The target is a surface antigen domain-containing protein from Burkholderiaceae: MLPRPSDPTASPVRPALRAAVTGALGAALLFAAAAPAQAYFDNYLSGTIIGTLNDKEGASLAKSVRTALNDTADGKTVEWTFPAAGRRQQIDGTITPIESKTDKGQPCRRLKSDLKRGSAEEHWSGWFCKQSNGQWKSRQVAD

The starting design is a 65-residue helical minibinder: MSEEKKKKLKKYLSLFSEEEFEEIKKETGGNIFKFGFALEEIISQHSEEDGEEFMDIFEEMLFPQ

In silico complex, binder last:
């Protein structure tokens, strides 16, 4: 039973005779199928600015997001910059609340953001709702 | 992120094929939050608790403490 090295992620093998053992191989195939899905997800995040922030960059962005959520009027923009540090390039960003409403008894705000780092540029938007403990959490809100 | 959270993330992501991820990325227009919420919605059809846990992990990846 050597047609597929079950340990490496490399090439599967195939004869029709082995197809009859699909039950056991089904479990192995599920793990093998999961590897491409995990790789796609990791590649998507690694191609974004927000998915590649280190702890200091992320904490600084989160603080600016909280300023936008707590203190910034709809239509007004918070400008955010994280300076270059070593090999890490400067990040420039904007965060703008664009809509506010109450949903499920919570104040909710929709943010729009533009981020730029080197030649990379990206845009995101999302809803954030104020929890009973006073913290903001991203969640779905019907448009 | 803890090893337990990494293992749970792999489990949740295994519910999706590459084709499904690509379709969801197109449908959400490159908006990383809409992408995450679309995944959460599908996971929640299986288990509301799993969907909530996925979204907590996903948000922690974007906004680390």
């Amino acid at each position: 039973m050597l047609p597929r090295p079950s340990d490496p992620t490399a090439s599967p093998v195939r004869p029709a005779l082995r197809a009859a053992v699909t039950g056991a191989l089904g479990a192995a195939l599920l793990f093998a199928a999961a590897a491409p899905a995990q790789a796609y997800f990791d590649n998507y995040l690694s191609g974004t600015i927000i998915g590649t922030l280190n702890d200091k960059e992320g904490a600084s962005l989160a603080k600016s997001v909280r300023t936008a959520l707590n203190d910034t009027a709809d239509g007004k923009t918070v400008e955010w910059t994280f300076p270059a540090a070593g090999r890490r390039q400067q990040i420039d960003g904007t965060i703008t609340p664009i809509e506010s409403k109450t949903d499920k008894g919570q104040p909710c705000r929709r943010l729009k953001s533009d981020l730029k780092r080197g030649s990379a540029e990206e845009h995101w938007s999302g809803w954030f709702c104020k929890q009973s403990n006073g913290q903001w959490k991203s969640r779905q809100v019907a448009d | 992120m803890s090893e337990e959270k990494k293992k749970k993330l792999k489990k949740y992501l295994s519910l999706f094929s590459e084709e499904e991820f690509e379709e969801i990325k197109k449908e959400t227009g490159g908006n990383i939050f809409k992408f995450g919420f679309a995944l959460e919605e599908i996971i929640s059809q299986h288990s509301e608790e799993d969907g909530e846990e996925f979204m907590d992990i996903f948000e922690e990846m974007l906004f680390p403490q």

One side of the target's site is a helical stretch bearing the aromatic rings of Tyr40, Phe41 and Tyr44. Next comes a hydrophobic patch formed by Ile50, Leu61, Ala62, Val65, Trp124 and Phe128, bordered by polar Ser125 and the segment from Lys137 to Gln140. All structures and binding outcomes here are computed, not measured. Each trial changes the best design so far, called the parent.

Q: Glu18, in the binder's second helix, rests against target Pro36. Would Glu18Leu be a gain or a loss for binding?

A: Neither one, by prediction, so the parent stays. Leucine keeps target Pro36 and reaches Tyr40, but binder Glu22 stops packing against that tyrosine, so the changes may cancel.

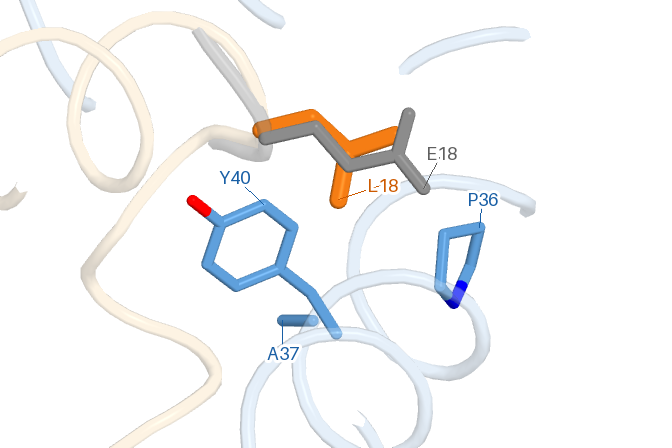
Glu18Leu, with the old side chain in gray, the new one in orange, and target Pro36, Ala37 and Tyr40 in blue. Each close-up shows one of several predicted models, with close polar atoms joined by dashes; only those that persist from model to model count as bonds in the text.

Q: Leu13, in the binder's first helix, touches target Phe41. What's the call on Leu13Phe: keep, cut or indifferent?

A: Cut; predicted binding worsens. The new ring still meets Phe41, but the binder shifts and its Glu59 loses a hydrogen bond to target Ser138. The extra bulk probably disturbs the fit.

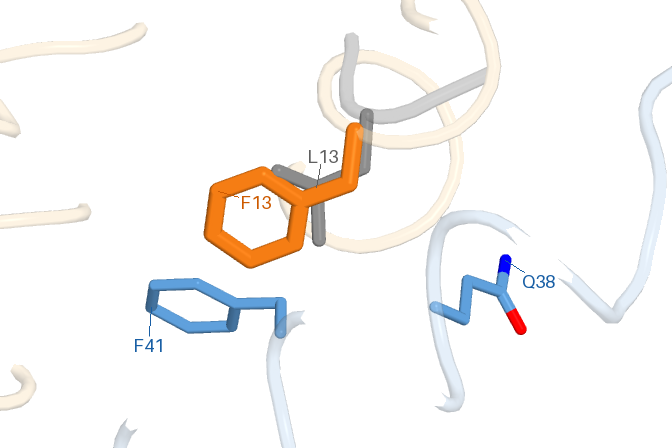
Leu13Phe near target Gln38 and Phe41, with the old binder overlaid on the new pose.

Q: Phe16, in a binder loop, only grazes target Ala37. Is Phe16Tyr better, worse or the same as the parent?

A: About the same in the model, and it is not adopted. Tyrosine stays just as peripheral, which likely leaves its hydroxyl little to do.

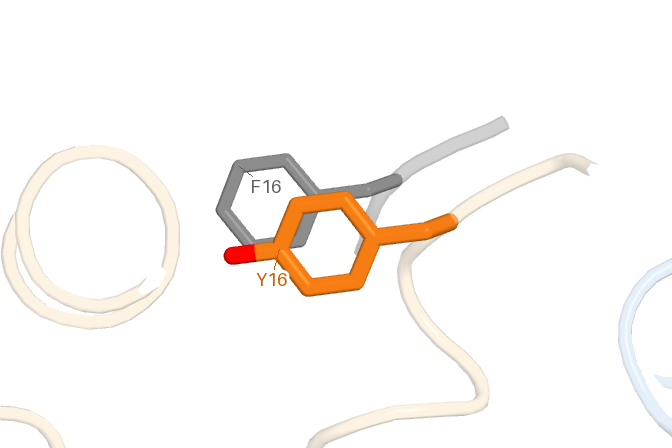
Phe16Tyr, with no target residue close enough to draw.

Q: Phe37, in the binder's third helix, lies against target Ser138, Arg139 and Gln140, with a backbone hydrogen bond to Gln140. Is Phe37His a gain or a loss?

A: A large predicted gain, making this the new parent. Histidine keeps the same neighbors and hydrogen bonds to target Ser138, although the Gln140 bond and binder Glu59's bond to Ser138 drop out. A ring that can both pack and hydrogen bond seems to suit this polar edge.

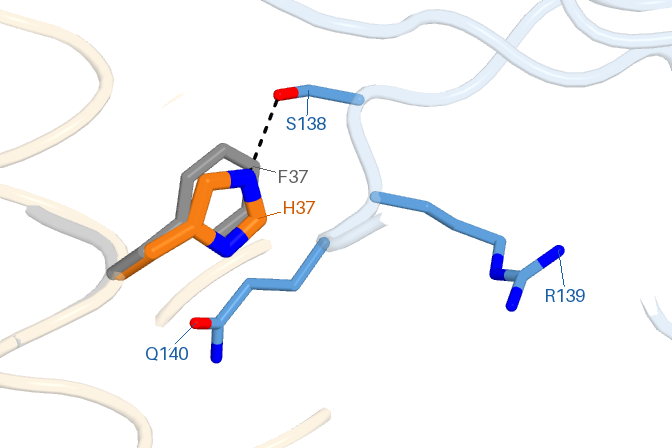
Phe37His beside target Ser138, Arg139 and Gln140.

Q: Asp56, in the binder's fourth helix, forms a salt bridge with target Lys137. Keep, cut or indifferent on Asp56Glu?

A: Cut; binding is expected to weaken. Glutamate hardly engages Lys137, and binder Glu59 also loses touch with it. The charge is unchanged, so the extra carbon probably spoils the geometry of the pair.

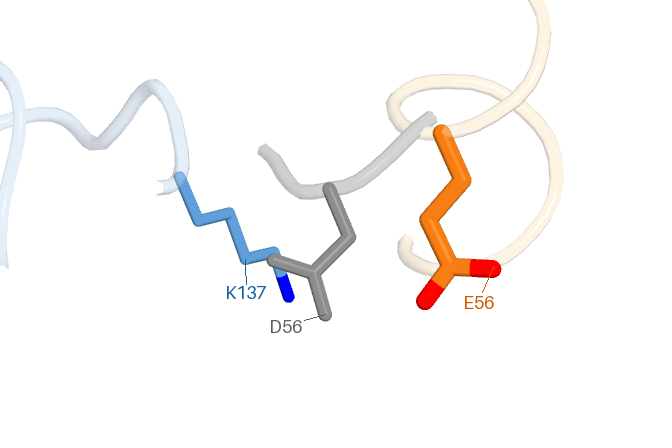
Asp56Glu beside target Lys137.

Q: Ile32, in the binder's third helix, contacts target Tyr44 and Ile50. Does Ile32Val bind better, worse or the same?

A: Better, by prediction, and it becomes the parent. Valine sits against target Ile50 and Trp124, while binder Phe21 and Leu39 pick up target Phe41. Trimming a methyl group may let the surrounding surfaces settle together.

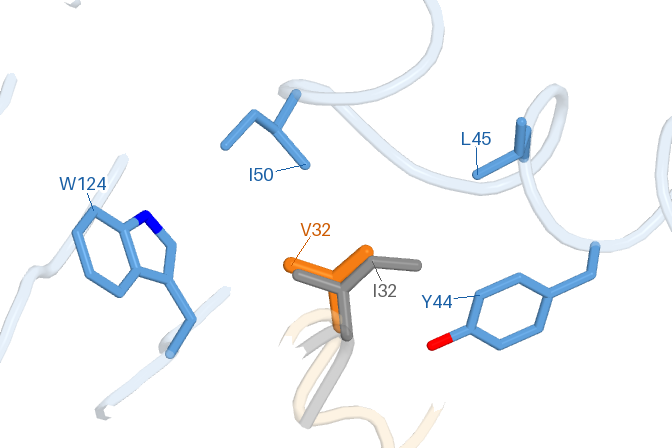
Ile32Val among target Tyr44, Leu45, Ile50 and Trp124.

Q: Binder Glu18 now packs against and hydrogen bonds to target Tyr40, while Phe35, in the binder's third helix, meets target Phe41 and Tyr44. Would Glu18Gln + Phe35Gly be a gain or a loss?

A: A large predicted loss. Glutamine touches Tyr40 without the hydrogen bond, and glycine only brushes Tyr44. Glycine removes the ring and tends to destabilize helices, making it a plausible cause, but this trial cannot separate the substitutions.

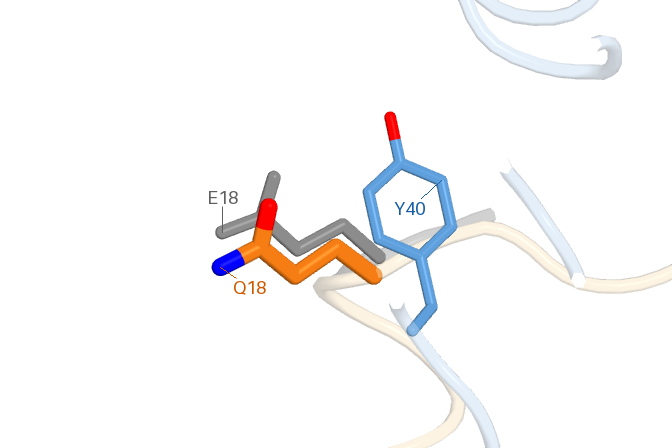
Glu18Gln beside target Tyr40, with the old binder overlaid on the new pose.

Q: Binder Phe35 lies against target Phe41 and Tyr44. What's the call on Phe35Ile alone: keep, cut or indifferent?

A: Cut; modelled binding worsens sharply. Isoleucine retains Tyr44 but loses Phe41. The binder also shifts, and its Asn31 and Val32 no longer pack against target Trp124. Being hydrophobic is apparently not enough here, and the ring's reach and flat face probably matter.

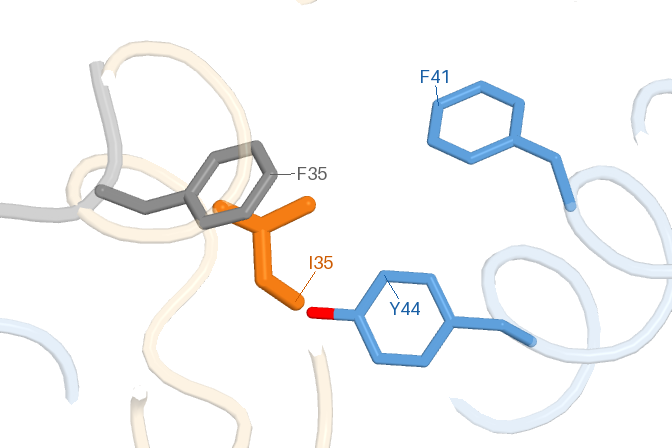
Phe35Ile beside target Phe41 and Tyr44.

Q: Gln65, at the binder's C-terminal tip, just brushes target Ala59. Is Gln65Thr better, worse or the same?

A: The prediction is about the same, so the parent stands. Threonine finds no lasting contact, suggesting that the tip contributes little.

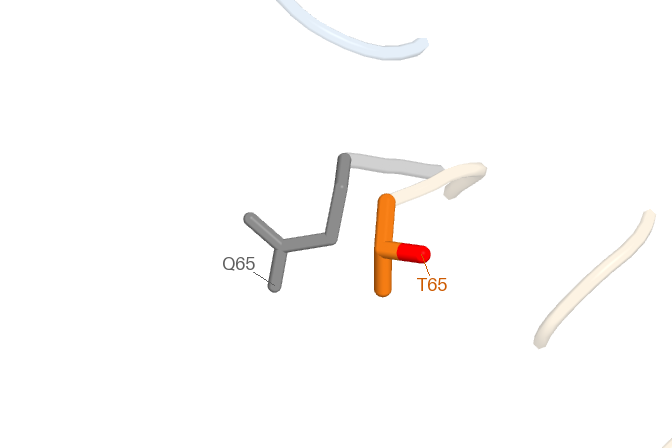
Gln65Thr, with no target residue near enough to show.

Q: Leu62, in the binder's fourth helix, touches target Ile50. Its loop neighbor Phe63 nestles among target Ile50, Leu61, Ala62, Val65, Trp124 and Phe128. Is Leu62Tyr + Phe63Val a gain or a loss?

A: A large predicted loss. The binder can no longer be placed reliably, so its new contacts are unknown. Valine may underfill the hydrophobic patch, tyrosine may crowd its edge, or both.

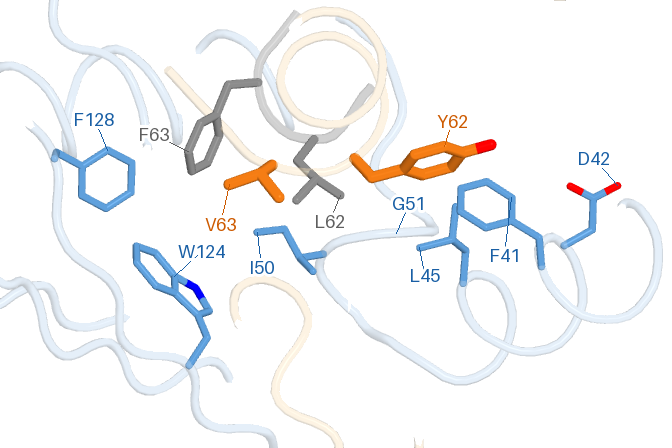
Leu62Tyr + Phe63Val overlaid on the parent's pose, near target residues including Leu45, Ile50, Trp124 and Phe128.

Q: Phe21, in the binder's second helix, contacts target Ala37, Tyr40 and Phe41. Phe58, in its fourth helix, also meets Phe41. Keep, cut or indifferent on Phe21Trp + Phe58Gln?

A: Cut; predicted binding is much worse. Tryptophan holds Tyr40 and Phe41 but loses Ala37, and glutamine has no stable partner on the target. Lost hydrophobic cover around Phe41 and added bulk at binder position 21 could each contribute.

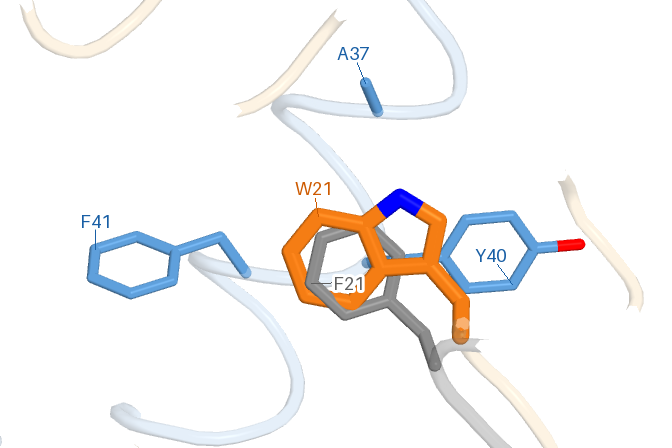
Phe21Trp beside target Ala37, Tyr40 and Phe41.

Q: Binder Phe35 meets target Phe41 and Tyr44, and binder Leu62 meets target Ile50. Is Phe35Ala + Leu62Gln better, worse or the same as the parent?

A: Far worse in the prediction, with no trustworthy bound arrangement to inspect. The result fits the earlier losses on replacing Phe35, although putting polar glutamine beside Ile50 may also hurt.

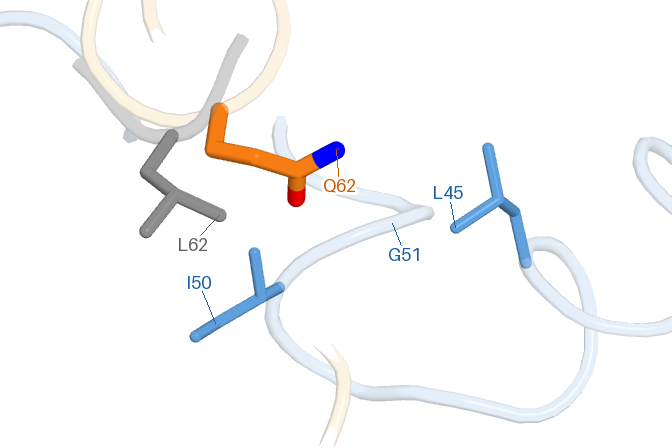
Leu62Gln near target Leu45, Ile50 and Gly51.

Q: In the current parent, Glu59 of the fourth helix rests on target Ser138 and hydrogen bonds to its backbone. Would Glu59Met be a gain or a loss?

A: A large computed loss. Methionine still touches Ser138, but the hydrogen bond is gone. That likely leaves a polar backbone group without its partner, a cost that packing does not repay.

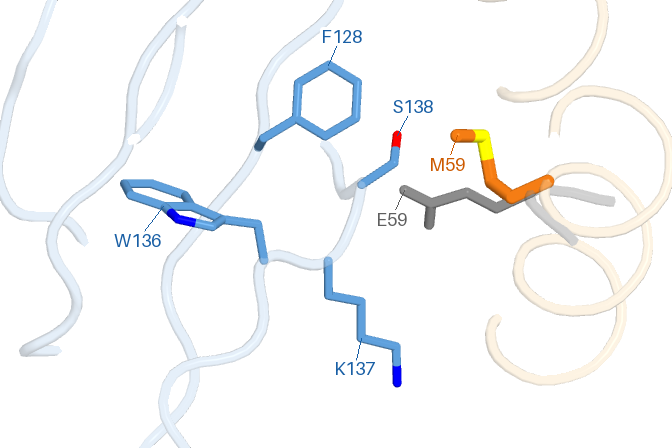
Glu59Met near target Phe128, Trp136, Lys137 and Ser138.

Q: Binder Phe21 lies against target Ala37, Tyr40 and Phe41, while binder Phe63 occupies the hydrophobic patch. What's the call on Phe21Met + Phe63Trp: keep, cut or indifferent?

A: Keep; predicted binding improves, and both substitutions enter the parent. Methionine preserves the old ring's partners. Tryptophan keeps those of Phe63 and adds target Gly58, while binder Glu22 and Lys25 settle against target Tyr40. The larger ring may fill the patch better and flexible methionine may ease the fit, but neither is tested alone.

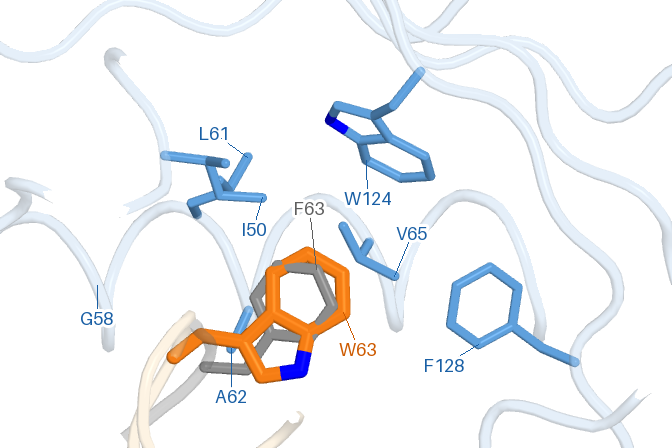
Phe63Trp among target Ile50, Gly58, Leu61, Ala62, Val65, Trp124 and Phe128.

Q: Gln45, in the binder's third helix, has no consistent contact with the target. Is Gln45Lys better, worse or the same?

A: About the same by prediction, so glutamine stays. Lysine does not engage the target either, which probably explains why the added charge matters so little.

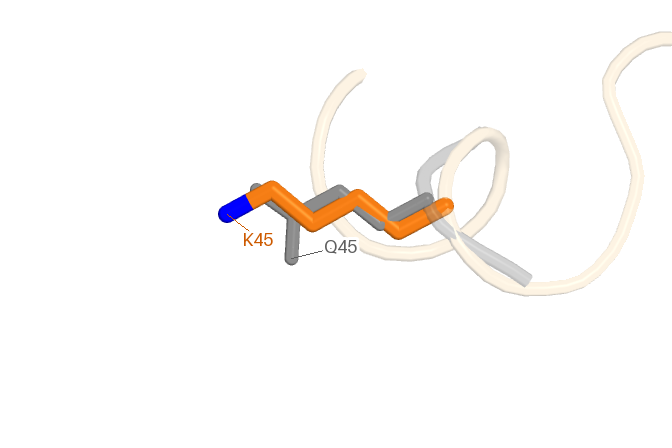
Gln45Lys, with no target residue within drawing distance.

Q: Phe33, in the binder's third helix, touches target Ile50, Trp124, Phe128 and Ser138. Is Phe33Ile a gain or a loss?

A: Neither one in the model, and the parent is unchanged. Isoleucine keeps only Trp124, so the contacts do not explain why it is tolerated.

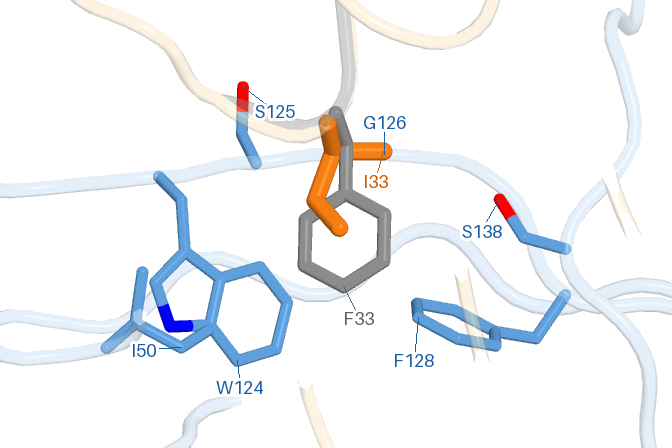
Phe33Ile near target residues including Ile50, Trp124, Phe128 and Ser138.

The best design carries Phe21Met + Ile32Val + Phe37His + Phe63Trp. It is predicted to bind far better than the starting design, and its interface is modelled with confidence.

Its sequence is: MSEEKKKKLKKYLSLFSEEEMEEIKKETGGNVFKFGHALEEIISQHSEEDGEEFMDIFEEMLWPQ

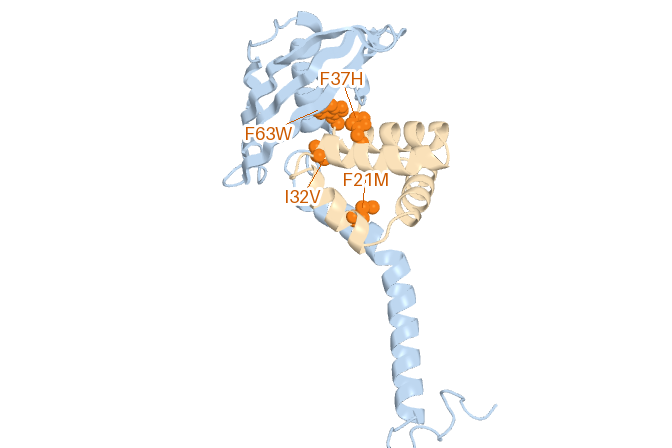
The final complex, with the target in pale blue, the binder in pale orange and the substituted side chains as orange spheres.

So what does this target want? The predictions favor hydrophobic cover for its aromatic helix. Binder Phe35 spans target Phe41 and Tyr44, and binder Leu9, Leu13, Met21, Leu39, Phe58 and Met61 also gather around Phe41. At the neighboring hydrophobic patch, they favor a compact valine at binder position 32 and a large aromatic at 63, with Leu62 alongside. Tryptophan at 63 does best, though only its pairing with Met21 is tested. Position 33 accepts either phenylalanine or isoleucine.

Along the polar edge, the predictions favor well-placed polar partners: binder His37 and Glu59 hydrogen bonding to target Ser138, and the short Asp56 pairing with target Lys137. Binder Asn31 also bonds to target Ser125, though no trial varies it.

The binder changes to avoid, on these predictions, are removing the ring at 35, enlarging Leu13 to phenylalanine, lengthening the acid at 56 and trading the hydrogen bond at 59 for packing alone. More polar residues at 58 or 62, valine at 63 and tryptophan at 21 are suspect too, but appear only in paired substitutions. The changes tried alone at peripheral positions 16, 18, 45 and 65 leave predicted binding about where it was.